The target is the addiction module toxin RelE from Puniceicoccales, or possibly one domain of it.

Target sequence: MFTIYYDGEAETLIEELSAKARAEELNRDEKDLYRKIRKALQYLETNPRHPGLSSHEIDVLTEKYGVRIWESYLENKKAGARRMFWIYGPETKEITIVGIEKHPEPGRGFARVKLATKAIKRANDNQKRPKK

Starting antibody Fv, numbered sequentially along VH and along VL: VH: EVQLVESGGGLVQPGGSLRLSCAASGFDFDLYSMNWVRQAPGKGLEWVANIGDATGIQYYVDSVRGRFTISRDNAKNSLYLQMNSLRAEDTAVYYCARGKLSEFSLSPNYFDYWGQGTLVTVSS VL: DIQMTQSPSTLSASVGDRVTITCRASQSISNNLAWYQQKPRKAPKLLIYKADELESGVPSRFSGSGSGTEFTLTISSLQPDDFATYYCQQYVDFPYTFGGGTKVEIK

Co-folded model of the target and the binder:
């Protein structure tokens, strides 16, 4: 089972939605997003390969950021389905969420995807450690 | 107003069965993991079972595994505990408890609201 | 399973006293500890989570401290409403486990 961490705007989003949920202040769209995020994270924690996630490594993002970048879907895979981006690490048995899409956007590629980099930089540093 | 109301407790013979219910109101039930916690007379608290909000994954204390089944019906805002093959050591007040939402939402929980409890007595 | 040991099991105190209750875990639980208050024939009430974070609506005379394996609940000035039994609970891994309880009685 993996320990899940959040980075950047993904962390801010999770904290904001959770606080609104506790306060009974989620609107309909926020509640829908929050439920889907929770479900995806519960699968990811136990099995990143769960069919409901449709997880894929994204080669263009992996090349851009220097670590393997994974995409999972928050809902049934269709045009505009919201995506969640994550990495294994920085340490063993960890997963870090580095991006979450808030809104459906059909026809969207990867060119405008901007990911949180704190955990990515740590994971890069771990890959570059001298072998002993 | 958050309310959790347990029912279904009573006197039962060893080897018997009971089904506990917990009616939830005043919050979005389907967003919260739910738990059963029991307290034997004059004793401390013991966690019994958890059911997840999104995936419905179930966890049990070893002493009840295979005998008890936790379930939920989100359309009815209800939590259940099916208790089979009851033993004298299962005698307790059973509480329905709500897992508090946390920033990471997936990890083990602490319980911010509790029902009043329902007494289960297992005796000949 | 992670065992939680509370001490003392019973404590006699007067209104206005500073009360300290200790909880020890059999292995490190970081800050994954909650404290509950329970009055006779009532359900437990959450006081503190993450070892030192006060639940909304809980009086500021309650505080928690500790990390790893040793934790304390402190009541800075005991009030009549505070005579109850207190439990710690770890929530790092299943099964969740509680301490044996500390009963705070009127002296």
């Amino acid at each position: 089972m993996f320990t899940i961490y959040y980075d950047g705007e993904a962390e801010t989003l999770i904290e904001e939605l959770s606080a609104k949920a506790r306060a009974e202040e989620l609107n309909r769209d926020e509640k829908d997003l929050y439920r889907k995020i929770r479900k995806a994270l519960q699968y990811l924690e136990t099995n990143p390969r769960h069919p409901g996630l449709s997880s894929h490594e994204i080669d263009v993002l992996t090349e851009k950021y220097g670590v393997r970048i994974w995409e999972s879907y928050l809902e049934n895979k269709k045009a505009g389905a919201r995506r969640m981006f994550w990495i294994y690490g920085p340490e063993t048995k960890e997963i870090t969420i580095v991006g979450i899409e808030k809104h459906p956007e059909p026809g969207r590629g990867f060119a405008r995807v901007k990911l949180a980099t704190k955990a990515i930089k740590r994971a890069n540093d771990n890959q570059k450690r001298p072998k002993k | 107003e958050v309310q959790l109301v347990e029912s279904g407790g009573g006197l039962v013979q060893p080897g018997g069965s009971l089904r506990l219910s917990c009616a939830a109101s005043g919050f979005d039930f389907d967003l919260y993991s739910m738990n059963w916690v029991r307290q034997a007379p004059g004793k401390g608290l013991e966690w019994v079972a958890n059911i997840g909000d999104a995936t419905g994954i179930q966890y049990y204390v070893d002493s009840v595994r295979g005998r008890f089944t936790i379930s939920r019906d989100n359309a009815k805002n209800s939590l259940y505990l099916q208790m089979n093959s009851l033993r004298a050591e299962d005698t307790a007040v059973y509480y329905c408890a709500r897992g508090k939402l946390s920033e990471f939402s997936l990890s083990p929980n602490y319980f911010d609201y509790w029902g009043q409890g329902t007494l289960v007595t297992v005796s000949s | 399973d992670i065992q939680m040991t509370q001490s003392p099991s019973t404590l006699s105190a007067s209104v206005g006293d500073r009360v300290t209750i200790t909880c020890r875990a059999s292995q490190s639980i970081s800050n994954n500890l909650a404290w509950y208050q329970q009055k006779p024939r009532k359900a437990p009430k959450l006081l503190i989570y993450k070892a030192d974070e006060l639940e909304s609506g809980v009086p500021s005379r309650f505080s928690g401290s500790g990390s790893g394996t040793e934790f304390t609940l402190t009541i800075s000035s005991l009030q009549p409403d505070d005579f109850a039994t207190y439990y710690c609970q770890q929530y790092v891994d299943f099964p969740y486990t509680f301490g044996g309880g500390t009963k705070v009685e009127i002296k």

All structures and binding effects here are computed rather than measured, and the predictions may be mistaken.

## Variant 1

What do VH F104M and L106I, both in CDR-H3, do to the starting design?

Prediction: Predicted affinity holds about level, so the start remains the running best. VH F104 only grazes target Y6, whereas methionine packs against target E15. VH I106 keeps the leucine's packing on target L41 and Q42, loses E45 and adds a backbone hydrogen bond to R38. Gains and losses may cancel.

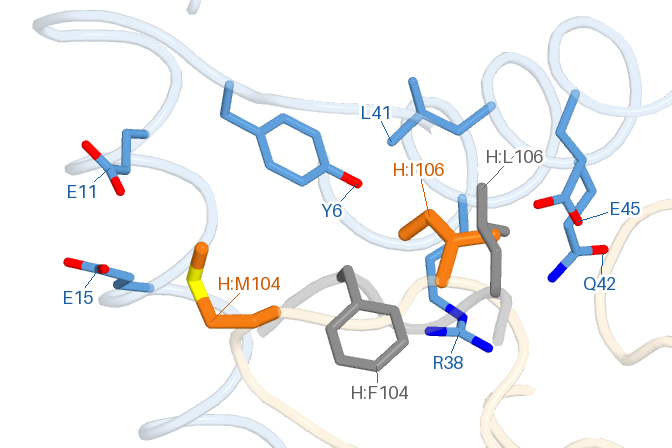
VH F104M and L106I, with old side chains gray, new ones orange and target residues, including Y6, E15, R38 and Q42, blue. These views use one predicted model apiece and draw its polar contacts as dashes; a bond that most other predictions lack is treated as absent in the text.

## Variant 2

How does the design respond to VH D30H and Y32R in CDR-H1?

Prediction: Predicted affinity falls sharply, and no reliable pose emerges. VH D30 forms a salt bridge with target R35, which histidine cannot replace. VH Y32 lightly touches target A21, R22 and E24, so an arginine there might be repelled by R22. Either edit could be responsible.

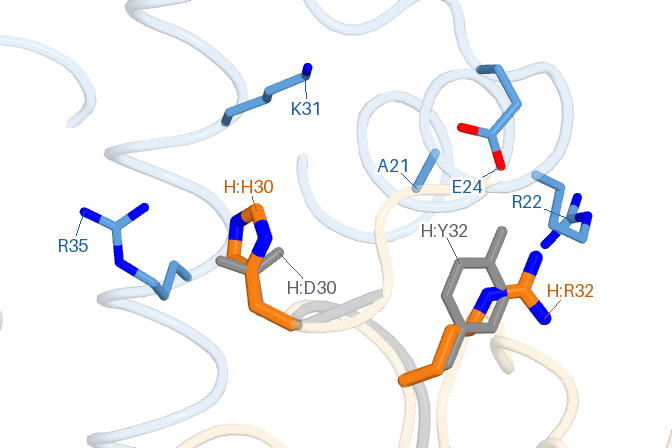
VH D30H and Y32R with target A21, R22, E24, K31 and R35.

## Variant 3

What follows from VH D28R and Y32D?

Prediction: There is a large fall in predicted affinity, and the model cannot place the antibody with confidence. VH D28 sits near the like-charged target E24 but forms a salt bridge with K31. Reversing its charge plausibly costs more at K31 than it gains at E24, though losing the VH Y32 ring could also matter.

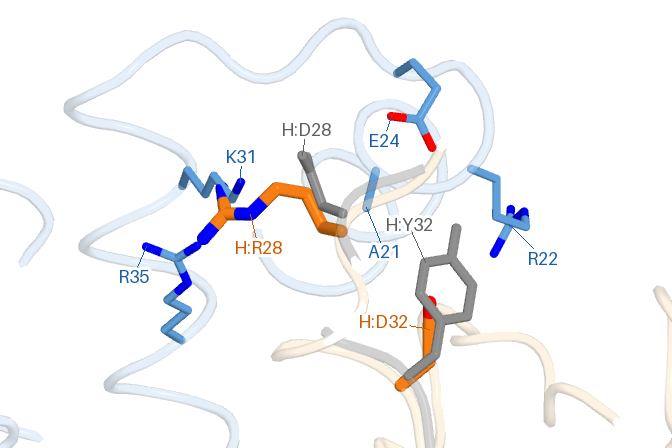
VH D28R and Y32D, laid onto the running best's pose, with target R22, E24 and K31.

## Variant 4

What happens with VH Y32L and L106Y?

Prediction: Predicted affinity falls steeply, leaving no trustworthy pose. Tyrosine may be too bulky where VH L106 meets target L41, Q42 and E45. Alternatively, VH Y32 may support the loops: every replacement accompanies a large fall, although none is tested alone.

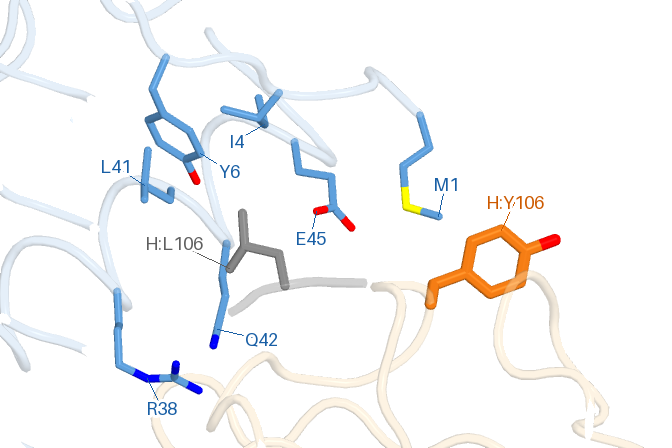
VH L106Y, laid onto the running best's pose, with target R38, L41, Q42 and E45.

## Variant 5

What comes of pairing VH S102E with L106I?

Prediction: Predicted affinity rises, and both edits enter the running best. VH I106 adds its backbone hydrogen bond to target R38, this time keeping L41, Q42 and E45. VH E102, like the serine, only brushes target S18 and R22, and now also Y34. Its charge may suit R22, though no salt bridge appears. VH F104 also settles against target I14 and E15. Neither edit can take sole credit.

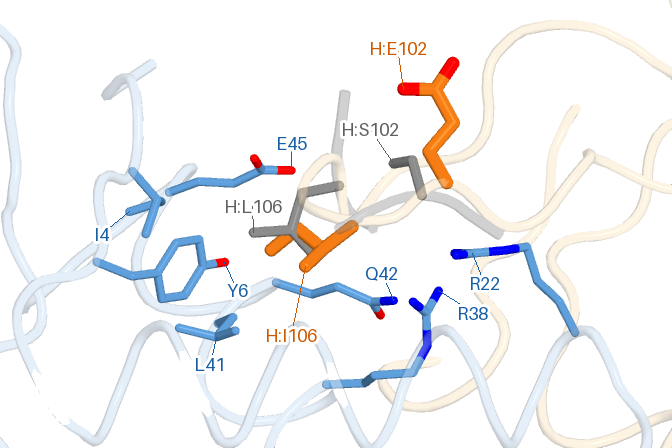
VH S102E and L106I with target R22, R38, L41, Q42 and E45.

## Variant 6

How does VH K100F, in CDR-H3, compare with the running best?

Prediction: It makes predicted affinity fall. VH K100 has no stable target contact, while phenylalanine packs against target A21 and R22. However, the pose shifts: VH L101 loses those same residues and VH E103 leaves target E15. The ring seems to displace useful packing, and new contacts, including a salt bridge from VH R98 to target E24, do not compensate.

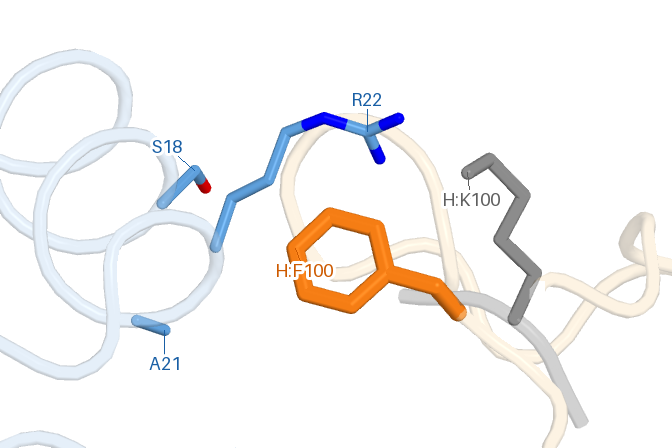
VH K100F with target S18, A21 and R22.

## Variant 7

What is the effect of VH G52L in CDR-H2?

Prediction: Predicted affinity rises sharply, and the edit joins the running best. Glycine makes no lasting contact, whereas leucine packs against target Q42, and nearby VH A54 gains packing on target R38. The leucine probably fills empty space beside a glutamine that VH D53 and T55 already engage, and it may also steady the loop.

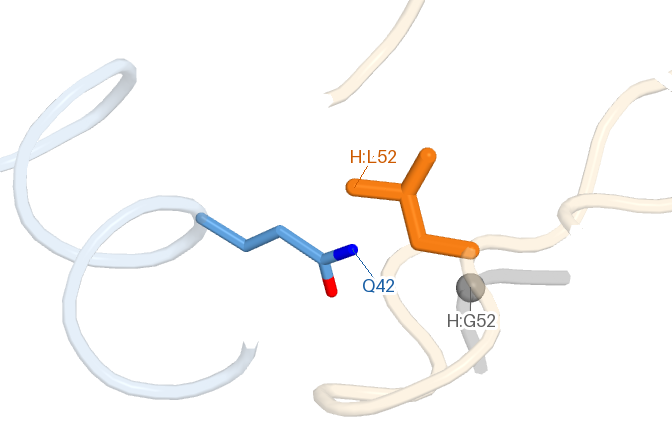
VH G52L with target Q42.

## Variant 8

How do VH L101V and, in CDR-L2, VL D52S fare together?

Prediction: The pair brings a fall in predicted affinity. VH L101 packs against target A21 and R22, but the shorter valine makes only a backbone hydrogen bond to R22. VH F104 loses its hydrogen bond to target Y6 and its packing on I14, despite a new salt bridge from VH E103 to target R22. VL position 52 has no steady contact either way, so suspicion rests on the valine.

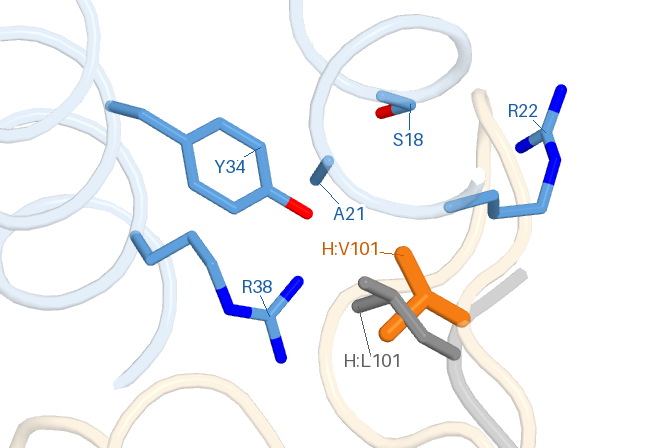
VH L101V with target S18, A21, R22 and Y34.

## Variant 9

What results from VH I57M, in CDR-H2, combined with K100F?

Prediction: Predicted affinity falls. Methionine packs against target Y43 just as isoleucine does, and VH F100 reaches target R22. Meanwhile VH F104 loses its hydrogen bond to target Y6 and its packing on I14. K100F is unfavorable alone in variant 6, making it the likelier cause, but the methionine's effect is unresolved.

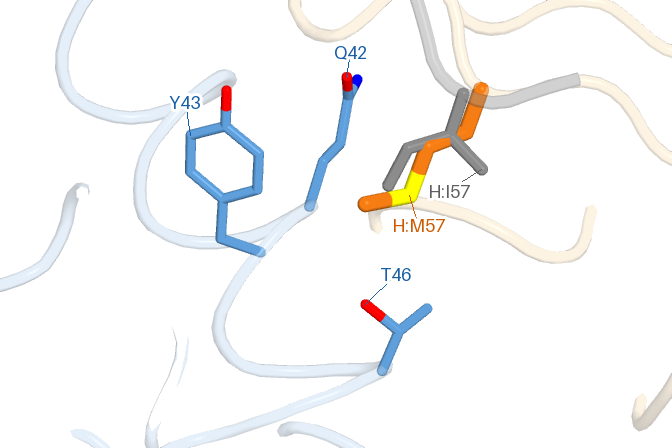
VH I57M with target Q42, Y43 and T46.

## Variant 10

What does VH L101V do by itself?

Prediction: This edit is enough for predicted affinity to fall. Valine only skims target A21, R22 and Y34, and VH F104 loses its backbone hydrogen bond to target Y6. Leucine's extra reach appears necessary to pack well on this helical patch.

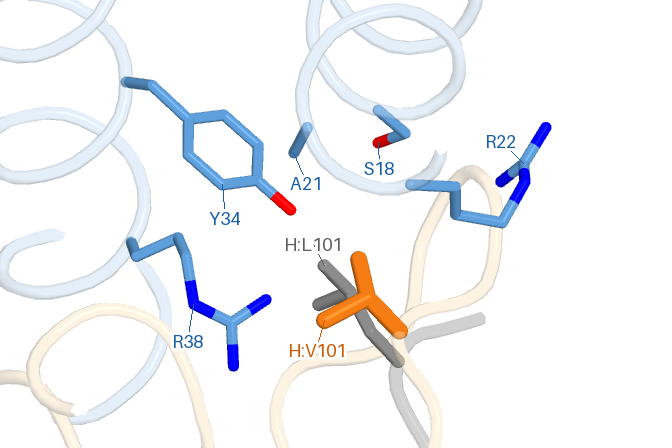
VH L101V with target A21, R22, Y34 and R38.

## Variant 11

What if VH L101V is joined by F104M?

Prediction: Again predicted affinity falls. VH V101 packs against target R22 but not A21. In the running best, VH F104 covers target Y6, E11, I14 and E15 and hydrogen-bonds to Y6 through the backbone. Methionine retains only the packing on Y6 and E11, suggesting that a flexible chain covers this surface less well than a flat ring, though the valine could explain the fall alone.

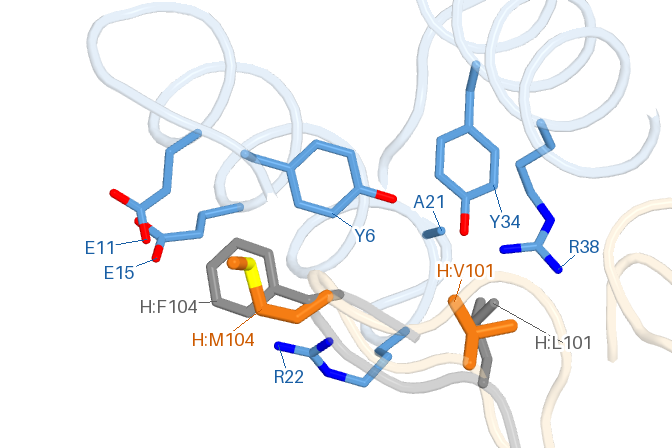
VH L101V and F104M with target Y6, E11, E15, A21 and R22.

## Variant 12

Where does VH D53L, in CDR-H2, leave the design?

Prediction: Predicted affinity falls heavily, with no dependable pose. VH D53 forms a salt bridge with target R38 and a hydrogen bond with Q42. Leucine is similar in size but its side chain can do neither, which points to the aspartate as a polar anchor.

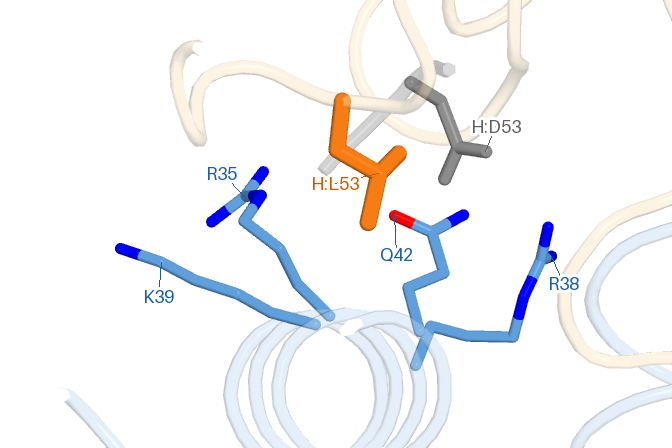
VH D53L with target R35, R38, K39 and Q42.

## Variant 13

How does the interface take VH A54F?

Prediction: The result is a steep fall in predicted affinity. VH A54 packs against target R38 and K39, whereas phenylalanine lies on R35 and K39. Both VH position 54 and T55 lose their backbone hydrogen bonds to target Q42, so the ring probably pries the loop from its close fit.

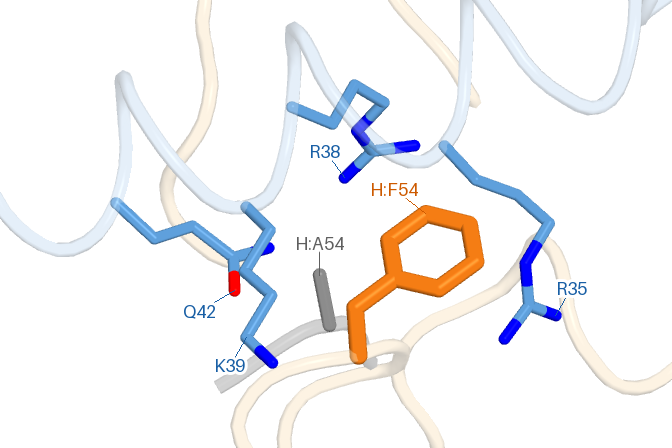
VH A54F with target R35, R38, K39 and Q42.

## Variant 14

And what about VH A54S?

Prediction: Predicted affinity falls, though less than with phenylalanine. Serine keeps the packing on target R38 and K39 and the backbone hydrogen bond to Q42, so the contacts do not explain the loss. Perhaps this tight spot suits a side chain that is nonpolar as well as small.

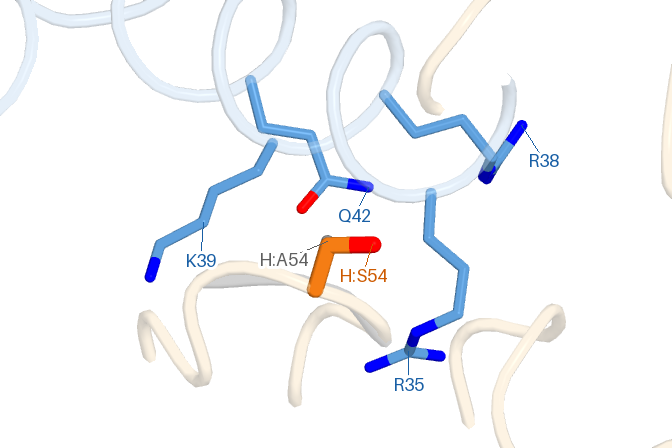
VH A54S with target R35, R38, K39 and Q42.

## Variant 15

What do VH K100F and F104M do in combination?

Prediction: Together they make predicted affinity fall. VH F100 gains packing on target R22, but VH M104 merely grazes target Y6 and R38, giving up the ring's broad coverage and the hydrogen bond to Y6. Both edits may contribute.

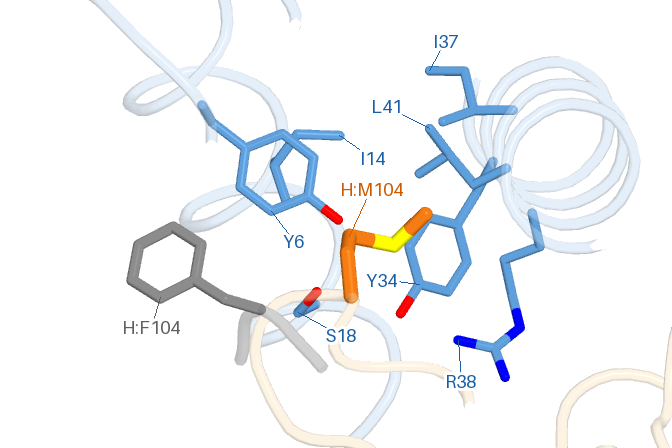
VH F104M with target Y6, I14 and R38.

## What the target wants

The best design overall is variant 7, carrying VH G52L, S102E and L106I. Its predicted affinity is far above the start's, and its interface is modelled with confidence.

Final sequence: VH: EVQLVESGGGLVQPGGSLRLSCAASGFDFDLYSMNWVRQAPGKGLEWVANILDATGIQYYVDSVRGRFTISRDNAKNSLYLQMNSLRAEDTAVYYCARGKLEEFSISPNYFDYWGQGTLVTVSS VL: DIQMTQSPSTLSASVGDRVTITCRASQSISNNLAWYQQKPRKAPKLLIYKADELESGVPSRFSGSGSGTEFTLTISSLQPDDFATYYCQQYVDFPYTFGGGTKVEIK

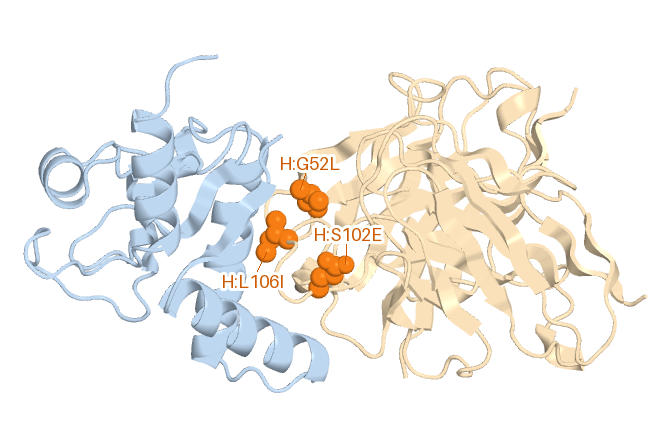
The whole final complex, with the target pale blue, the binder pale orange and side chains that differ from the start as orange spheres.

The predictions favor a VH-led grip on the target's basic helical face. Acidic VH D28 and D30 meet target K31 and R35, while VH D53 anchors R38 and Q42. Around target Q42, they favor leucine at VH 52, a small nonpolar alanine at 54 and the hydrogen bonds of T55, with VH I57 resting on target Y43.

In CDR-H3, they favor leucine at VH 101 against target A21 and R22, and an aromatic ring at 104 across target Y6, E11, I14 and E15. Isoleucine at VH 106, against target L41 and Q42, is favored together with glutamate at 102.

They argue against removing the acidic anchors, adding bulk or polarity at VH 54, shortening VH L101 or placing phenylalanine at VH 100. Replacing VH Y32 or putting tyrosine at VH 106 also looks risky, although that evidence comes only from paired edits.